The target is a cupin type-2 domain-containing protein: MPLSSTEDRLGRPSRSRVEKKQRRKSANFNFSLVNFYAGAKNKFHSHTSDQILFVTKGEGIVASEAEEVGISTGDTAFIPAGEKHWHGAADGQDFTHISLTGADSETTQYDD

The starting design is a 68-residue minibinder: ILLLPFETPNGKGTNRREDGKIIATGIYLKNPKKINFQIVWRPEKEEVTLDVLNPKTGKYEESMKISL

The predicted pose of the binder on its target:
Amino acid sequence: MPLSSTEDRLGRPSRSRVEKKQRRKSANFNFSLVNFYAGAKNKFHSHTSDQILFVTKGEGIVASEAEEVGISTGDTAFIPAGEKHWHGAADGQDFTHISLTGADSETTQYDD
Amino acid sequence: ILLLPFETPNGKGTNRREDGKIIATGIYLKNPKKINFQIVWRPEKEEVTLDVLNPKTGKYEESMKISL
């Protein structure tokens, strides 16, 4: 019999498609692996540190208030401290990147 | 948002292929003290390292490693 009307056709939970793994921290840096599944994207946020995204799998999008740019395996993006941005997998894609920030970085989330 | 290669106030970042590796370097995340680092992806080993320049030796040394 079909599932209840509250689930999408693919049966996916809508909130758990971003995964941060292998969190490494030194005196100076946070260095981690981040996975986005099935086109998942985070919401607008900013960091008090500059951030580097280093892409190891798939295709994604990085967006500020001014622009959206595509980013692919082997690419590196630099996001200045304080810049309001979001990023994630291109529609229907998985996307994996390394995240590097300063060890003292703090994140602000926006509910836009 | 800047894709490598790019110029920033913190340096000119590059993203290059060398000896089967993919290397992002030339960027600093801390101020006023600048720390030279590189991110190196070794696809044959399925790993990415963060290497930090040792100013005493002039050589990059592995600081942290992620397995893919």
């Amino acid at each position: 019999m079909p599932l209840s009307s509250t689930e999408d056709r693919l049966g996916r939970p809508s909130r758990s498609r971003v995964e941060k793994k292998q969190r490494r921290k030194s005196a100076n840096f946070n260095f981690s692996l981040v996975n986005f599944y099935a086109g998942a994207k985070n919401k607008f946020h900013s960091h008090t540190s500059d951030q580097i995204l280093f892409v190891t799998k798939g295709e994604g999008i990085v967006a500020s208030e001014a622009e959206e740019v595509g980013i692919s395996t082997g690419d590196t993006a630099f996001i200045p401290a304080g810049e309001k941005h979001w990023h994630g997998a291109a529609d229907g894609q998985d996307f994996t990147h390394i995240s590097l920030t300063g060890a003292d970085s703090e994140t602000t989330q926006y509910d836009d | 948002i800047l894709l490598l290669p790019f110029e920033t106030p913190n340096g000119k970042g590059t993203n290059r292929r060398e000896d089967g590796k993919i290397i992002a370097t030339g960027i600093y995340l801390k101020n006023p003290k600048k720390i030279n680092f590189q991110i190196v992806w070794r696809p044959e080993k399925e790993e990415v390292t963060l290497d930090v320049l040792n100013p005493k030796t002039g050589k990059y040394e592995e600081s942290m490693k992620i397995s893919l």

The site lies mostly on the target's β-strands, where F29, F31, I52, F54, I98 and L100 form a hydrophobic surface. The binder covers it with nonpolar side chains from its own strands, including F37, I39, W41, V48, L50, M64 and I66. Near the binder's ends, L2 and L4 make backbone hydrogen bonds with target F78 and T76, and K65 and S67 use their backbones to bond to target R24 and Q22. All structures and outcomes here are computed, not measured.

Our model suggests that K30E/S67H leaves recognition of the target about the same as for the starting design. Binder K30 has no steady contact, whereas E30 makes a backbone hydrogen bond to target D50. H67 keeps the serine's backbone bond to target Q22. Neither bond requires a particular side chain, which may explain the tolerance. The starting design is retained.

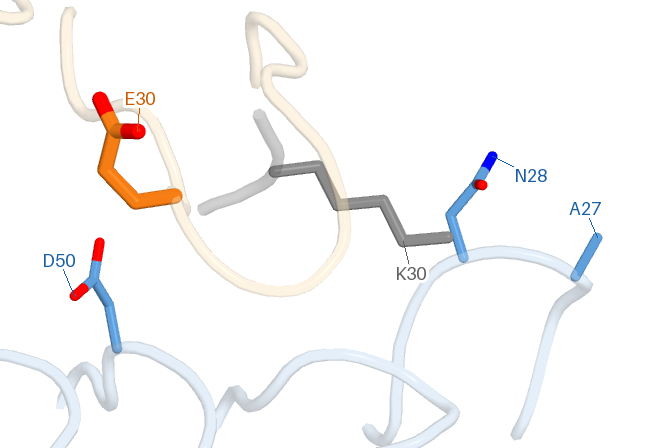
K30E beside target A27, N28 and D50, with the old side chain gray, the new one orange and target residues blue. The close-ups each come from a single predicted structure, whose polar contacts are dashed; the discussion ignores those that don't recur across predictions.

With I39M/K65P in place, predicted binding is far weaker than for the starting design. On the binder's fourth strand, I39 rests against target F54, and the longer methionine also reaches F31, I52 and L100. P65 keeps the backbone bond to target R24. Methionine may crowd the interface, or proline may strain the sixth strand, but their effects cannot be separated. Both are dropped.

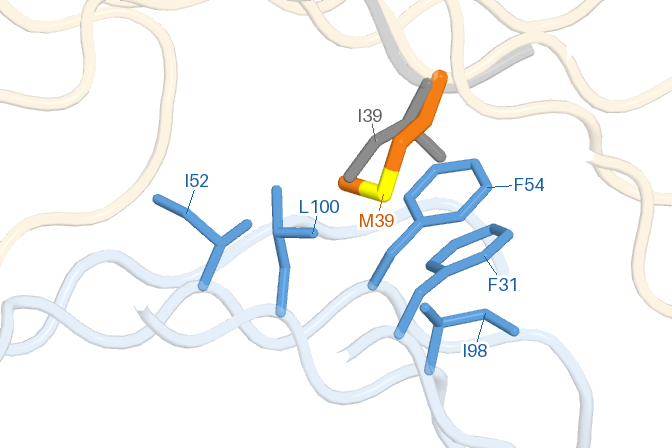
I39M with target F31, I52, F54, I98 and L100.

L50F/K65E is computed to be unfavorable for binding. On the fifth strand, F50 meets the same target residues as leucine, F29, F31 and L100, so its bulk brings no new partner. The backbone bond of binder residue 65 moves from target R24 to R23, and binder N15 loses its bond to target T76. The larger ring may shift how the binder sits, though it is not tested alone.

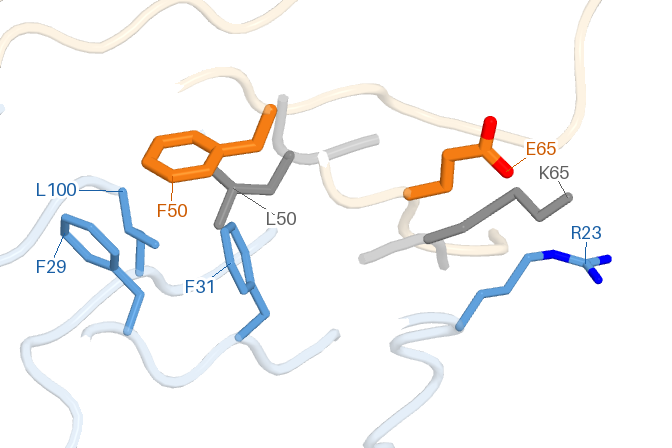
L50F/K65E with target R23, F29, F31 and L100.

The model suggests that V48Y/L68I greatly hinders recognition. Binder V48, on the fifth strand, touches target I98, while tyrosine extends to F54 and T56 as well. The binder's terminal residue 68 moves from target T56 to L33. Plausibly, the tyrosine intrudes on a surface that other binder side chains already cover.

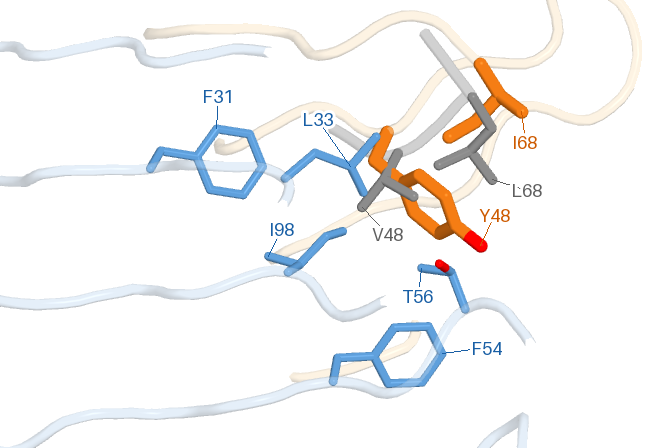
V48Y/L68I with target F31, L33, F54, T56 and I98.

With L50N/L68F, binding is expected to be far weaker than for the starting design. The model cannot place this binder reliably, so its contacts are unknown. Binder L50 ordinarily lies against target F29, F31 and L100, where a polar amide would probably be costly to bury. The ring replacing binder L68, a neighbor of target T56, may also contribute.

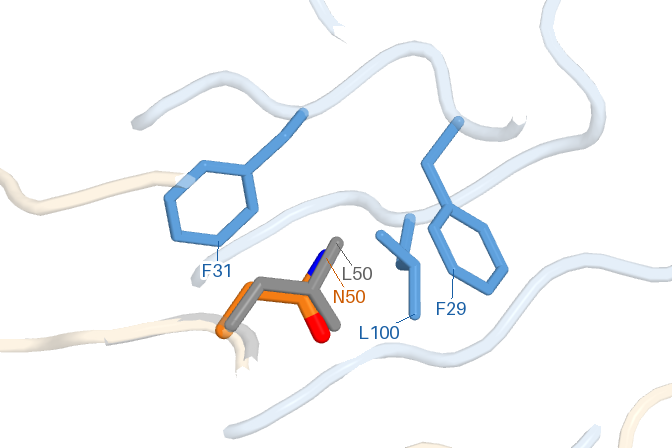
L50N with target F29, F31 and L100.

D51E has essentially no effect on predicted binding. Neither acid at this fifth-strand position makes a lasting contact with the target. The binder's third strand does change partners: Y28 gains target F29 and G102, while I27 leaves target I52 and F78, and L29 leaves target F29. This rearrangement brings no evident advantage.

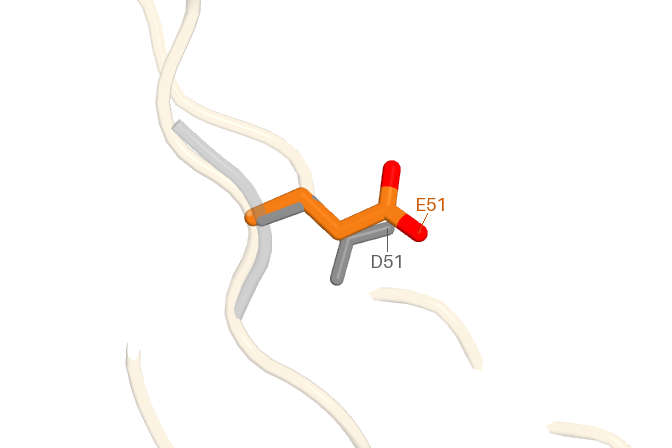
D51E, with no target residue near enough to draw.

Our model suggests that I39E severely hinders recognition, and no dependable bound structure emerges. This single mutation replaces the binder's isoleucine against target F54 with a carboxylate. The likely cost is that of stripping water from a charge on a nonpolar surface that offers it little in return.

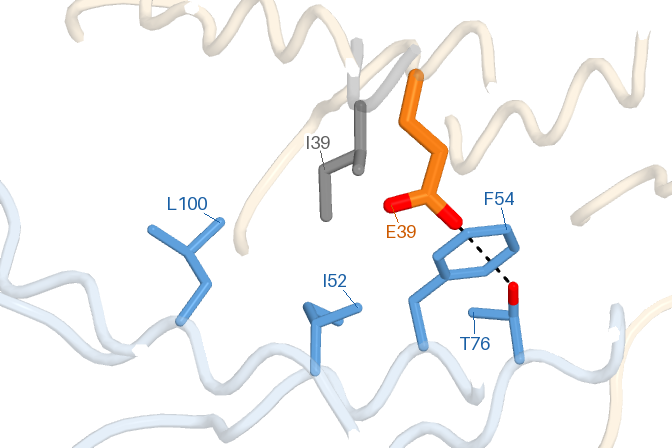
I39E with target I52, F54, T76 and L100.

With K30E alone, modelled binding is about the same as for the starting design. Here neither lysine nor glutamate holds a steady target contact, although nearby binder K33 gains a hydrogen bond to target N28. The sign of the charge at position 30 seems to matter little.

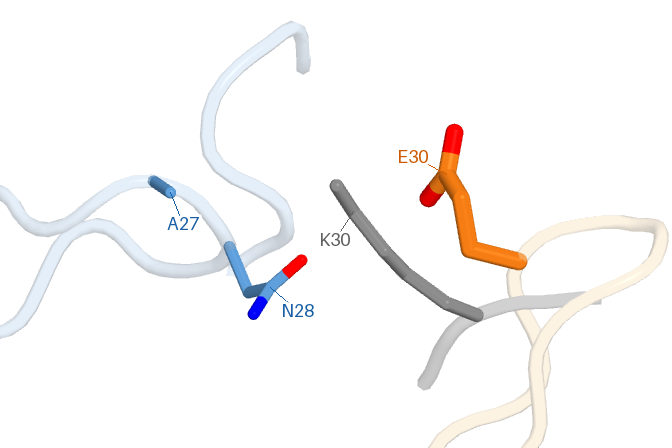
K30E with target A27 and N28.

K65A is neutral for predicted binding. The backbone bond to target R24 is no longer seen, and alanine only grazes target K21, Q22, R23 and F31. Both the lysine side chain and that particular bond appear dispensable.

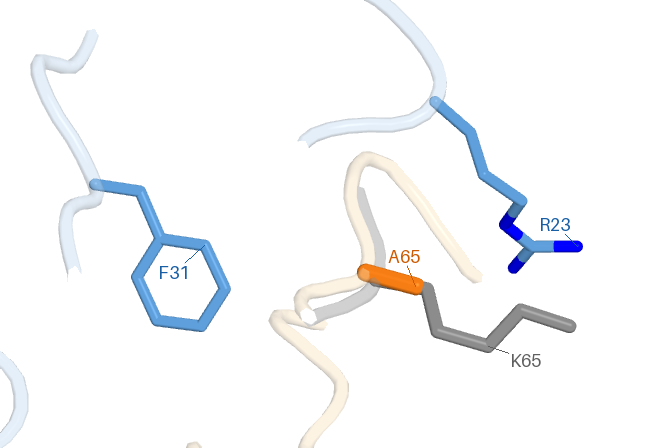
K65A with target R23 and F31.

The model suggests that K65Q does not appreciably affect recognition. Glutamine preserves the backbone bond to target R24, and binder L68 gains contact with target L33. Since lysine, alanine and glutamine fare alike, side-chain length at position 65 seems unimportant.

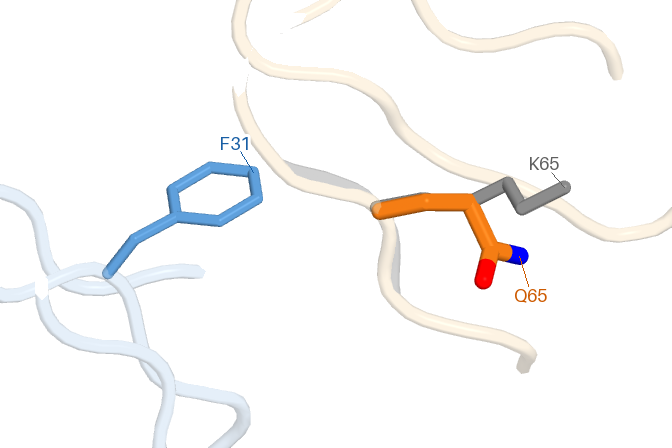
K65Q with target F31.

With F37L/V48A in place, predicted binding is weaker than for the starting design. On the fourth strand, binder F37 spans target F29, I52 and L100, but leucine reaches only F29. Where V48 sits against target I98, alanine merely brushes I98 and F31. Both mutations remove nonpolar volume, and together they probably leave the interface underfilled.

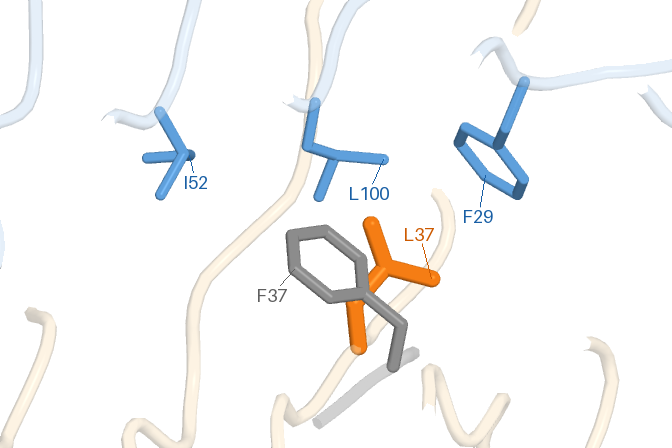
F37L with target F29, I52 and L100.

I39Y/M64N is computed to be strongly unfavorable. Binder Y39 keeps target F54, adds I52 and forms a hydrogen bond to T76. On the sixth strand, M64 lies along target R24, K25, S26, F29 and F31, of which the shorter, polar asparagine retains only R24 and F31. Lost packing at 64, crowding at 39, or both may outweigh the new bond.

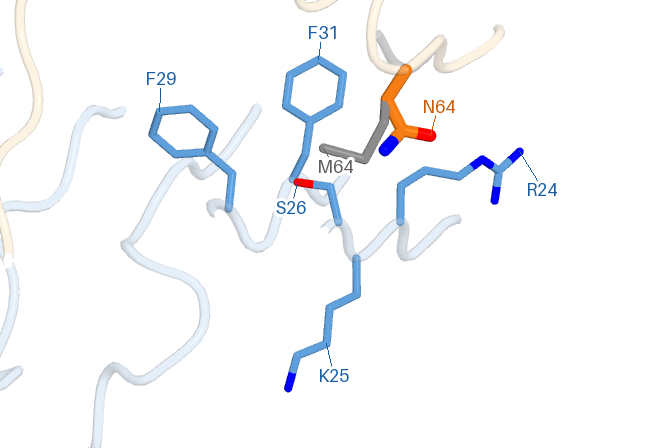
M64N with target R24, K25, S26, F29 and F31.

Our model suggests that V48W greatly hinders recognition. Like tyrosine before it, tryptophan reaches beyond target I98 to F54 and T56. This time the mutation stands alone, supporting the inference that a large ring does not fit at binder position 48. A side chain can touch more of the target while spoiling the fit of the whole.

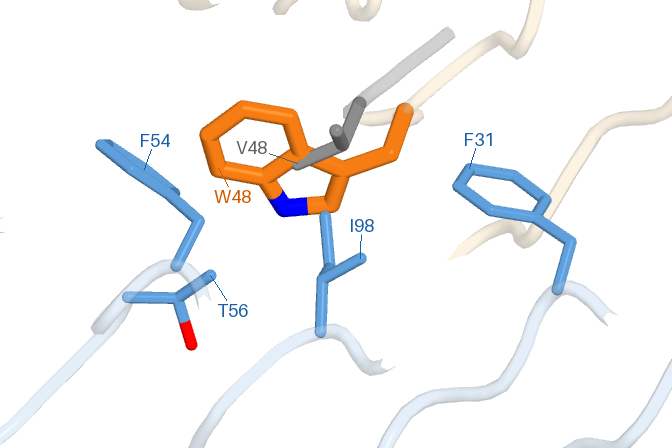
V48W with target F31, F54, T56 and I98.

With D19G in place, predicted binding is stronger than for the starting design, and this variant becomes the best design so far. Binder residue 19 lies in a loop and has no steady target contact before or after. Binder Y28 gains target F29 and G102 as I27 and L29 give up contacts, but the same shift accompanies neutral D51E and damaging V48W. The contacts therefore do not explain the gain; glycine may simply let the loop turn more easily.

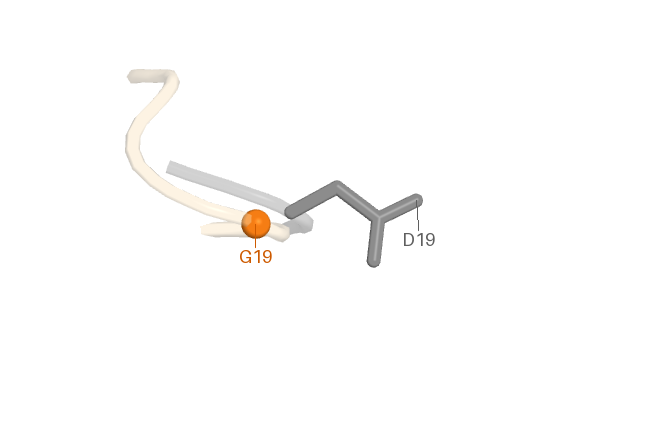
D19G, with no target residue near enough to draw.

Y28W/I66Y, added to the D19G design, is unfavorable for predicted binding and is not kept. Binder W28 retains target F29 and G102 and adds D50, L100 and T101. Y66 keeps the isoleucine's partners, including target F31, L33 and I98, and bonds to the target backbone at Q22, R23, R24 and F31. However, binder M64 loses target F29, and binder K30 loses its bonds to target A27 and N28. The larger rings may gain their contacts at their neighbors' expense.

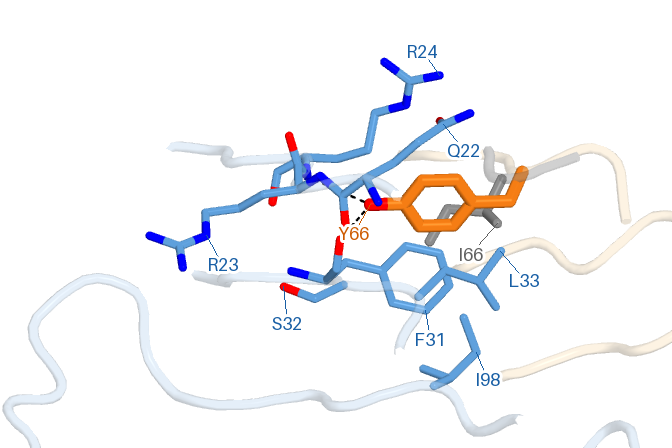
I66Y with target Q22, R23, R24, F31, S32, L33 and I98.

The model suggests that S67E makes little difference to recognition, so the D19G design stands. Glutamate keeps the backbone bond to target Q22, as serine and histidine do. A salt bridge appears between binder K30 and target D104 without apparent benefit.

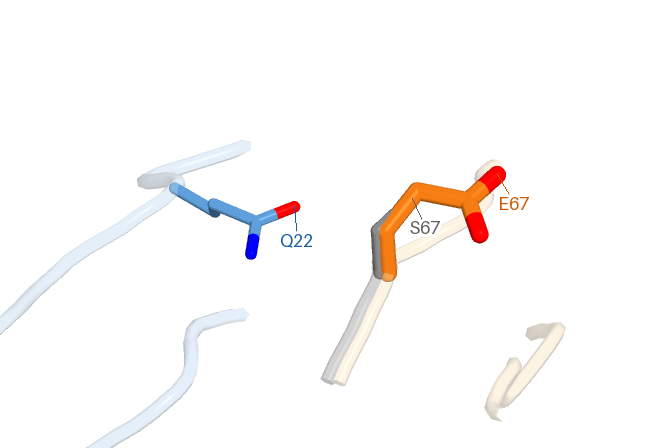
S67E with target Q22.

With N15Q/K30L in place, binding is predicted to be stronger than for the best design so far, and both mutations are carried forward with D19G. On the second strand, Q15 preserves the asparagine's hydrogen bonds to target T76 and the backbone of G74, though it packs less against T76. L30 trades the lysine's bonds to target A27 and N28 for packing against N28 and F29, while binder Y28 gains bonds to target S49 and the backbone of D50. Leucine may help by extending the nonpolar cover over target F29, which glutamate does not do, but neither mutation is tested alone.

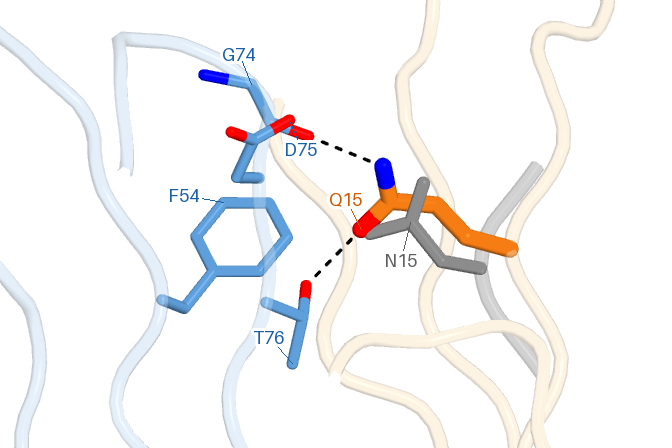
N15Q with target F54, G74, D75 and T76.

G11E/M64L is computed to be strongly unfavorable relative to the N15Q/D19G/K30L design and is discarded. Binder position 11, on the second strand, has no steady target contact as either residue. L64 keeps most of the methionine's partners but loses target F29, and binder L2 and F6 lose their packing against target F78. Branched leucine may fit less well than flexible methionine, or replacing glycine may distort the binder's N-terminal region.

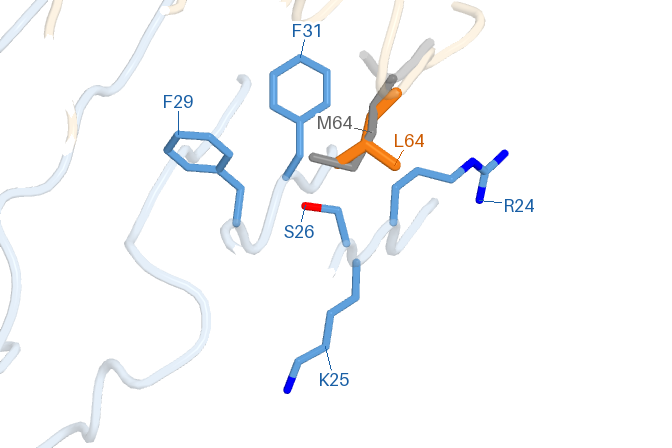
M64L with target R24, K25, S26, F29 and F31.

The best design overall carries N15Q/D19G/K30L. Its interface is modelled with confidence, and it is predicted to bind far better than the starting design: ILLLPFETPNGKGTQRREGGKIIATGIYLLNPKKINFQIVWRPEKEEVTLDVLNPKTGKYEESMKISL

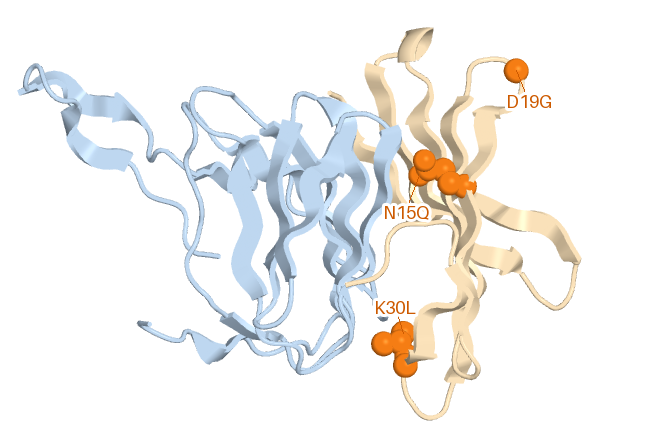
The whole final complex, with the target pale blue, the binder pale orange and the side chains changed by N15Q/D19G/K30L as orange spheres.

The predictions favor a binder that covers the target's hydrophobic strands with nonpolar side chains of closely matched size. Binder I39 lies against target F54, aromatic F37 against I52 and L100, compact V48 against I98, and L50 against F29, F31 and L100. Flexible M64 and aliphatic I66 complete the cover around target F31. The evidence is most direct at binder positions 39 and 48, since the others change only in pairs of mutations.

Around this core, the favored design pairs the backbones of its L2 and L4 with target F78 and T76, offers an amide at position 15 to target G74 and T76, and places Y28 and L30 against target F29. Glycine is favored over aspartate at binder loop position 19, away from the interface, while positions 51, 65 and 67 tolerate some variation.

The predictions argue against a negative charge at binder position 39 and a large ring at 48. With less certainty, they also disfavor polar residues at 50 and 64, proline in the sixth strand, replacing G11 or M64, and enlarging or shrinking the core side chains. On this surface, they favor a close fit over additional contacts.